Changing a minibinder against immunity protein Imm1

The target is immunity protein Imm1 from Microbacterium.

Target sequence: MPFRTMTTLQTWVDDFRALGYDDAEILRVIPQDSEDGEDAGLIAARLRSVSTTFYVAPGSDHESTEWAVTFEPREDAAPLPAGRVMALSGELATLAALCSFLQARSEAFLAAARDGVG

Starting binder sequence: MSPGERAARRARLLAREAELRAELAVYDARIAEKGLTRDEVTLGFVDPEFRDYSSDRWNLKGTLARLAE

All structures and changes in binding described here are computed, not measured.

The first design makes four replacements in the binder: L to I at position 36, L to E at 43, R to M at 51 and W to Q at 58. L36 has no steady contact, L43 rests against target R28, A45 and R46, R51 grazes target R28, and W58 lies against target Q32, L42, Y55 and T70. Predicted affinity for this variant goes down. The complex cannot be modelled reliably, so the cause is unclear, and the starting binder remains the parent sequence.

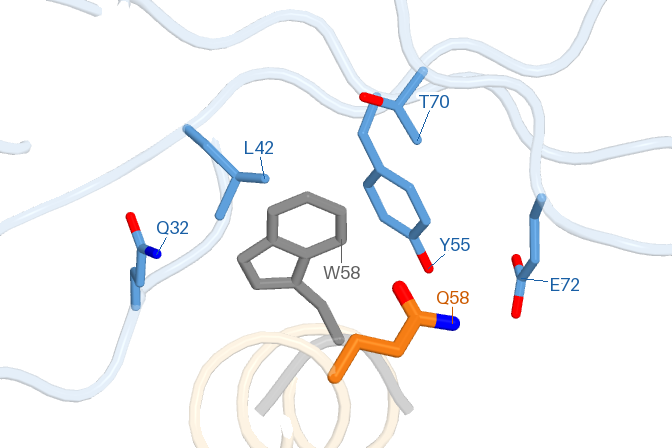
W to Q at 58, overlaid on the parent pose near target Q32, L42, Y55 and T70, with the old side chain gray, the new one orange and target residues blue. Only one of the repeated predictions is pictured each time, with dashes for its possible hydrogen bonds; a bond that most other predictions lack is treated as absent in the text.

The next design combines D to V at position 39, E to L at 40, R to A at 51 and N to D at 59. D39 forms a salt bridge with target R74, E40 has no steady partner, R51 grazes target R28, and N59 hydrogen-bonds to the backbone of target D33. Together, the replacements are predicted to disfavor binding. No dependable structure emerges, but losing a salt bridge and placing an acid beside target D33 could both hurt.

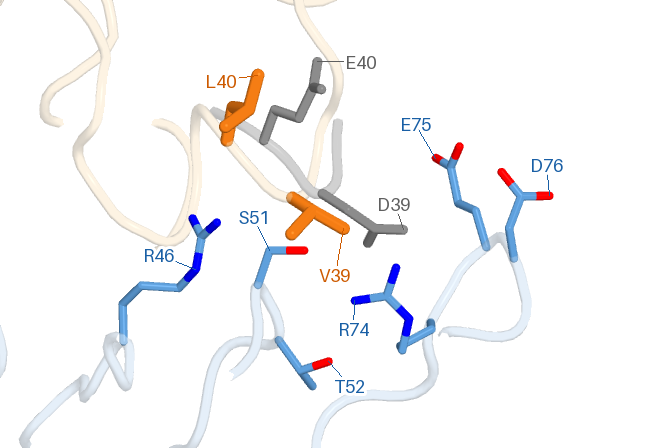
D to V at 39 and E to L at 40, overlaid on the parent pose near target R74, E75 and D76.

L to E at position 43 now comes alone, replacing the loop leucine that touches target R28, A45 and R46. The modelled complex is likely tighter than with the parent sequence. E43 hydrogen-bonds to target T53, and binder D39 and F45 gain contacts, although binder S55 loses a hydrogen bond. The polar side chain may help the loop settle. This design becomes the parent sequence.

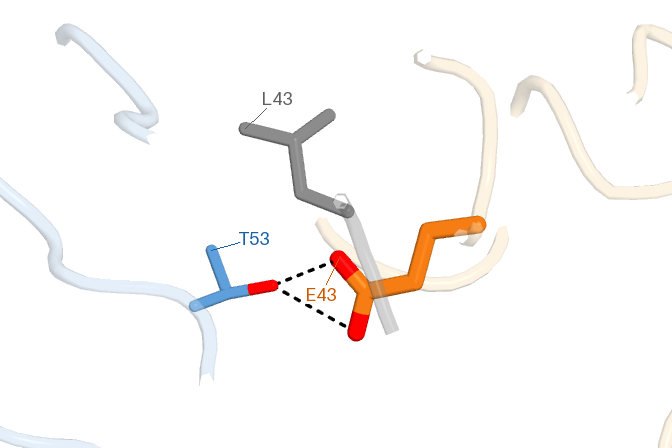
L to E at 43 beside target T53, with the old binder overlaid on the new pose.

Next come R to M at position 51, W to V at 58, G to N at 62 and A to R at 65. R51 has a backbone hydrogen bond to target R28, W58 covers target Q32, L42, Y55 and T70, and the other two lack steady contacts. Predicted affinity stays about the same, and the parent is kept. V58 retains the tryptophan's partners except T70, N62 brushes target Q32, and M51 and R65 hold no lasting contact. A smaller side chain may therefore suffice at 58.

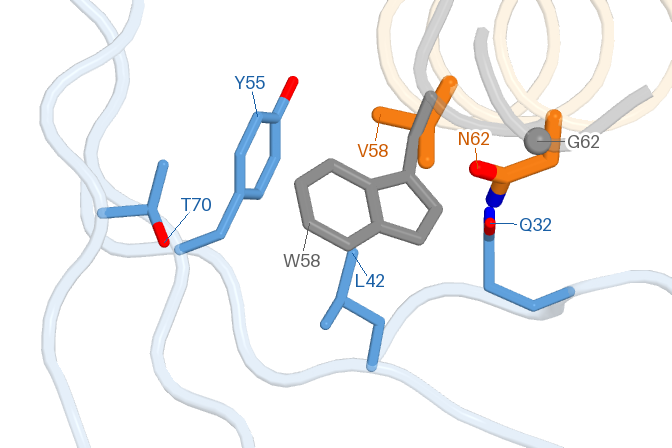
W to V at 58 and G to N at 62, with target Q32, L42, Y55 and T70.

Another design has G to A at position 44, F to V at 45, S to V at 55 and N to H at 59. G44 skims target R28, while F45 spreads over target I26 to R28 and A44 to R46. S55 meets target I30 and P31, and N59 meets target Q32 and D33. In the prediction, this set strongly disfavors binding. The binder cannot be placed with confidence, and the lost aromatic ring is only one possible cause.

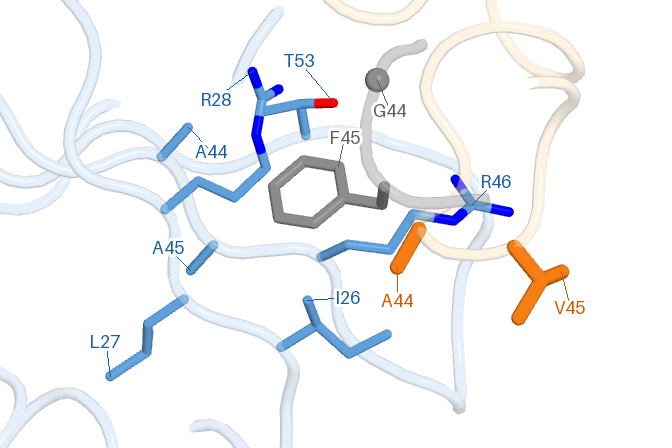
F to V at 45 and G to A at 44, overlaid on the parent pose near target I26 to R28 and A44 to R46.

I to M at position 31 is tried with E to I at 43, D to L at 56 and W to R at 58. Of the old residues, only E43, bonded to target T53, and W58, on the patch around target L42 and Y55, make steady contact. The complex is expected to be looser than with the parent sequence. Its geometry is uncertain, though a charged arginine may suit that partly hydrophobic patch poorly.

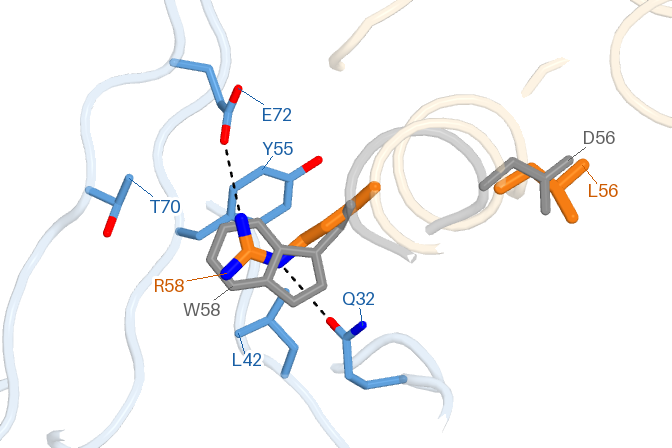
W to R at 58 and D to L at 56, with target Q32, L42, Y55, T70 and E72.

F to W at position 50 enlarges a residue in the binder's second helix that has no steady target contact. Predicted affinity goes down sharply. There is no trustworthy model of the complex to explain why.

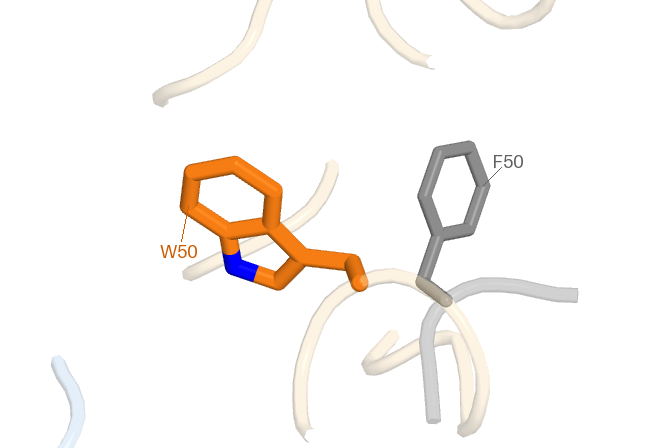
F to W at 50, overlaid on the parent pose, with no target residue close enough to draw.

The following design joins A to V at position 11, F to W at 50, R to M at 51 and N to M at 59. A11 and F50 lack steady partners, R51 bonds through backbone to target R28, and N59 touches target Q32 and D33. As a group, these replacements strongly favor predicted binding, giving a new parent sequence.

The binder shifts its pose. W50 lies against target R28, A44, A45 and R46, M51 against target R28 and I30, and M59 against target Q32 and D33, while V11 stays out of contact. Binder T42 gains hydrogen bonds to target R46 and S51, and binder E43 lets go of target T53. Broader nonpolar contact with the target's strands plausibly helps. Since W50 alone is predicted to hurt, its value seems to depend on the accompanying replacements.

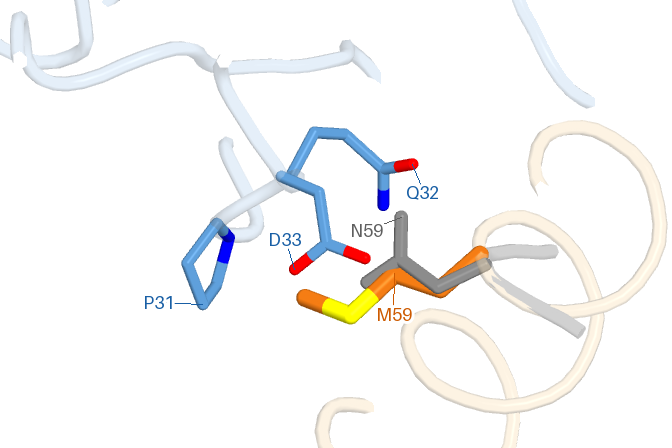
N to M at 59, with target P31, Q32 and D33.

F to I at position 45 is paired with S to A at 55. In this parent, F45 makes a backbone hydrogen bond to target R46, and S55 touches target I30 and hydrogen-bonds to target Q32 and the P31 backbone. The computed complex is likely much looser. No reliable pose is found. Alanine lacks serine's hydrogen-bonding hydroxyl, but either replacement could be responsible.

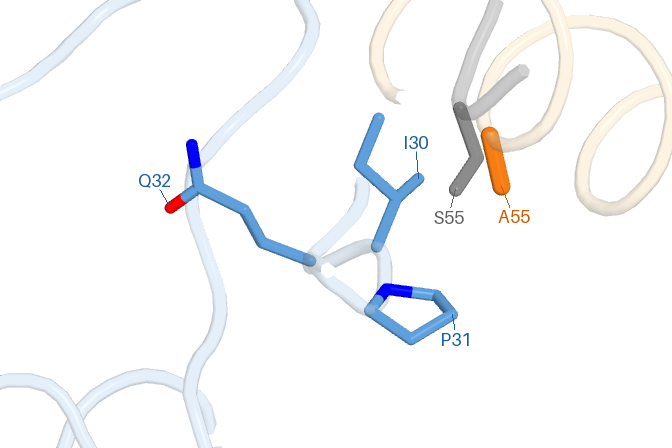
S to A at 55, with target I30, P31 and Q32.

V to T at position 46 alters a loop residue that only brushes target R46. Predicted affinity is essentially unchanged, and the parent stays. T46 makes the same glancing contact, as suits its similar shape, and a lost salt bridge between binder E43 and target R84 has no evident cost.

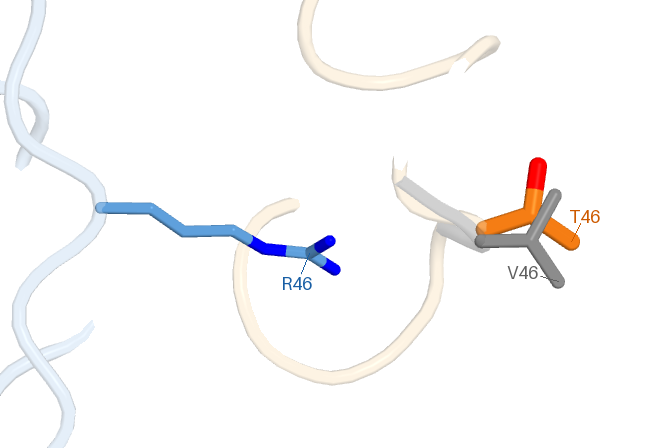
V to T at 46, beside target R46.

R to Y at position 16 replaces a first-helix arginine that forms a salt bridge with target D33. Taken on its own, it is predicted to disfavor binding strongly. The new contacts are unresolved, but neutral tyrosine cannot preserve the charge pair, which probably explains the drop.

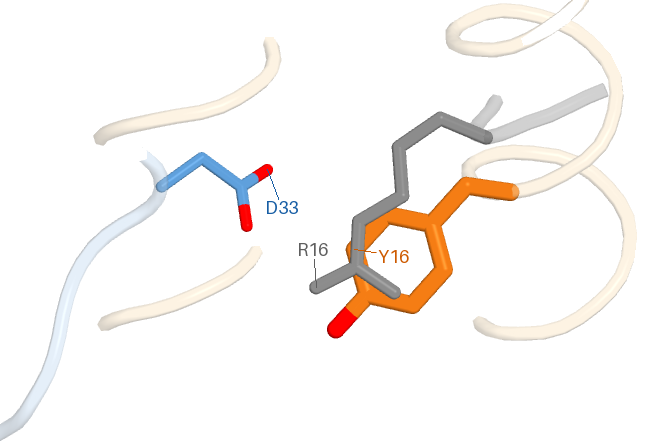
R to Y at 16, overlaid on the parent pose near target D33.

A further design carries R to K at position 16, D to E at 39, S to E at 55 and R to N at 66. R16, D39 and R66 form salt bridges with target D33, R74 and E35 respectively. D39 also bonds to the backbone of target E75 and D76, and S55 to target P31 and Q32. The complex is predicted to be far looser than with the parent sequence. With no credible structure, the effects cannot be separated, though even replacements that keep their charge alter reach and may break precise bonds.

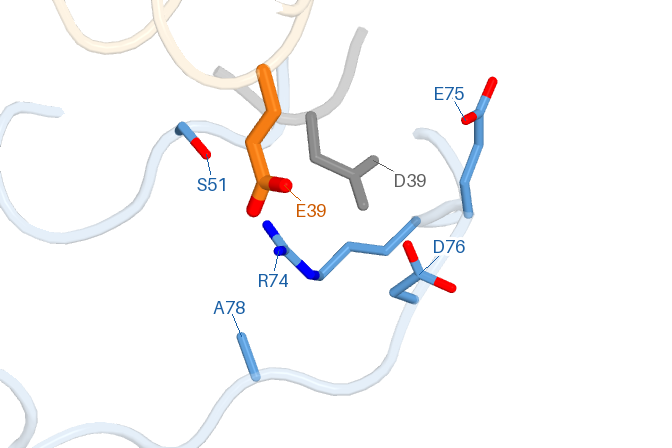
D to E at 39, overlaid on the parent pose near target S51, R74, E75 and D76.

I to M at position 31 changes a first-helix residue with no steady target contact. Predicted affinity goes up, and the replacement is carried forward. M31 does not engage the target either, although binder S54 gains a hydrogen bond to target T53. The effect is presumably indirect.

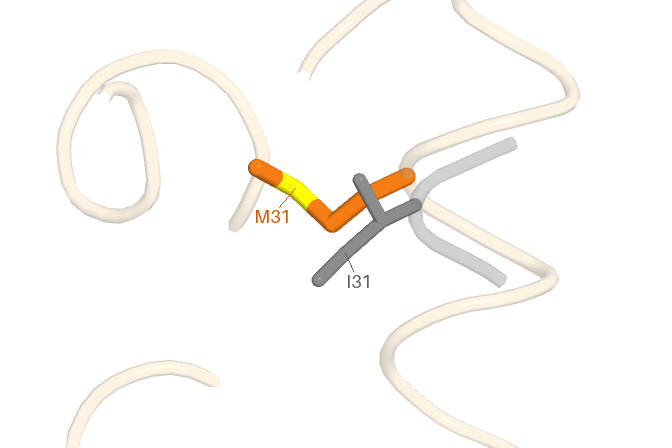
I to M at 31, with no target residue near enough to show.

R to I at position 16 again replaces the partner of target D33. By itself, it appears in the prediction to disfavor binding heavily. The pose is undetermined, but similar results with isoleucine and tyrosine suggest that the positive charge matters.

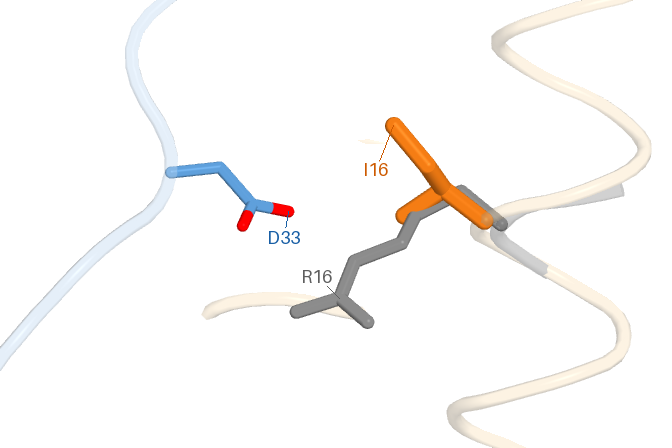
R to I at 16, overlaid on the parent pose near target D33.

E to Q at position 43 comes with R to H at 57. E43 now only skims target S51 and R84, whereas R57 forms a salt bridge with target E72. The modelled complex is likely much looser than with the parent sequence. No firm structure results, but the shorter, mostly neutral histidine would probably lose that bridge.

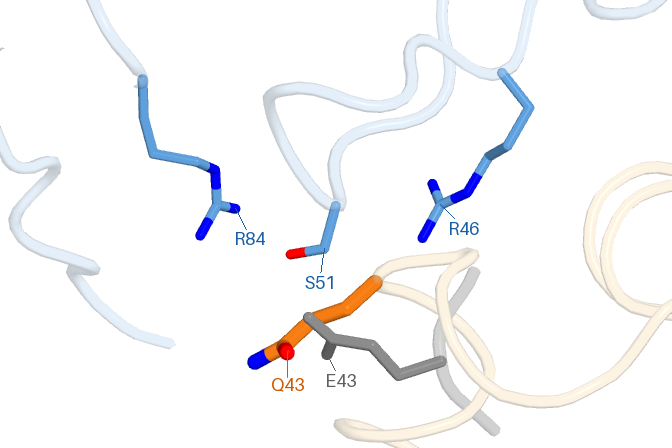
E to Q at 43, with target R46, S51 and R84.

E to I at position 43 is combined with V to T at 46. Both old residues make light contact, E43 with target S51 and R84, and V46 with target R46. Predicted affinity goes up, and both replacements enter the parent sequence. I43 settles against target S51, while T46 remains marginal. Because T46 looks neutral in an earlier parent, the isoleucine's packing is the likelier cause, though it is not tested alone.

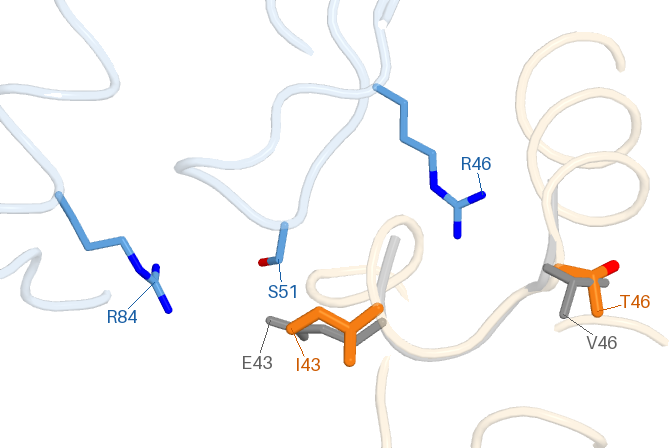
E to I at 43 and V to T at 46, with target R46, S51 and R84.

W to Q at position 58 removes a ring that hydrogen-bonds to target Q32 and covers target L42, Y55, A57 and T70. Taken on its own, it appears neutral for predicted binding, so W58 stays. Q58 still touches target L42 and Y55 and adds a hydrogen bond to the latter. That may offset its smaller surface and the hydrogen bonds lost by binder S54.

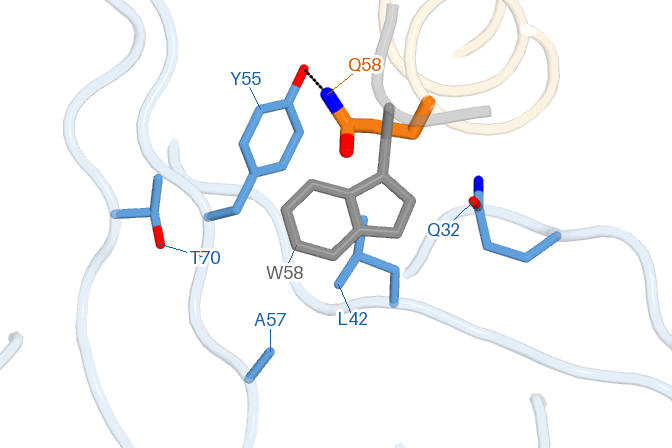
W to Q at 58, with target Q32, L42, Y55, A57 and T70.

The best design carries V11, M31, I43, T46, W50, M51 and M59. Its interface is modelled with confidence, and it is predicted to bind far better than the starting binder.

Final sequence: MSPGERAARRVRLLAREAELRAELAVYDARMAEKGLTRDEVTIGFTDPEWMDYSSDRWMLKGTLARLAE

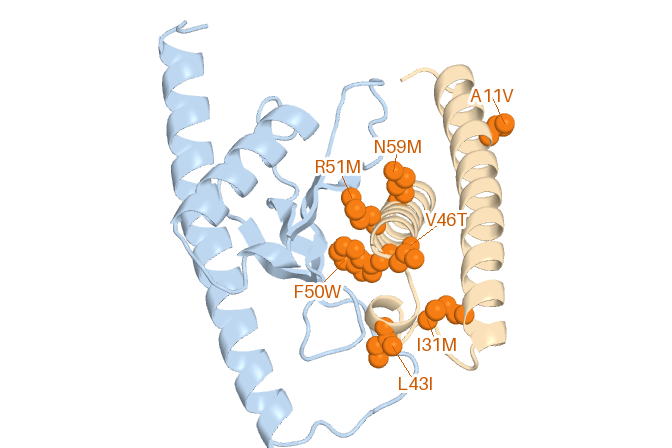
The final complex, with the target pale blue, the binder pale orange and side chains that differ from the start as orange spheres.

The predictions favor a binder that combines charge pairing with close packing on the target's strands. Binder arginines face target acids: 9 and 66 meet E35, 16 meets D33, 38 meets E75, and 57 meets E72, with the clearest evidence at 16. Binder aspartates face target arginines: 39 meets R74, and 47 meets R28 and R46. Tryptophan at 50 and methionines at 51 and 59, introduced together, cover target R28, I30 to D33 and A44 to R46, while binder T42, S54 and S55 supply hydrogen bonds from small polar residues.

In this pose, binder position 43 seems to favor a hydrophobic side chain, and 58 accepts glutamine as well as tryptophan. The predictions argue against uncharged replacements at 16 and against adding W50 alone. Replacing binder D39, F45, S55, R57 or R66 also looks risky, although that evidence comes only from combined replacements.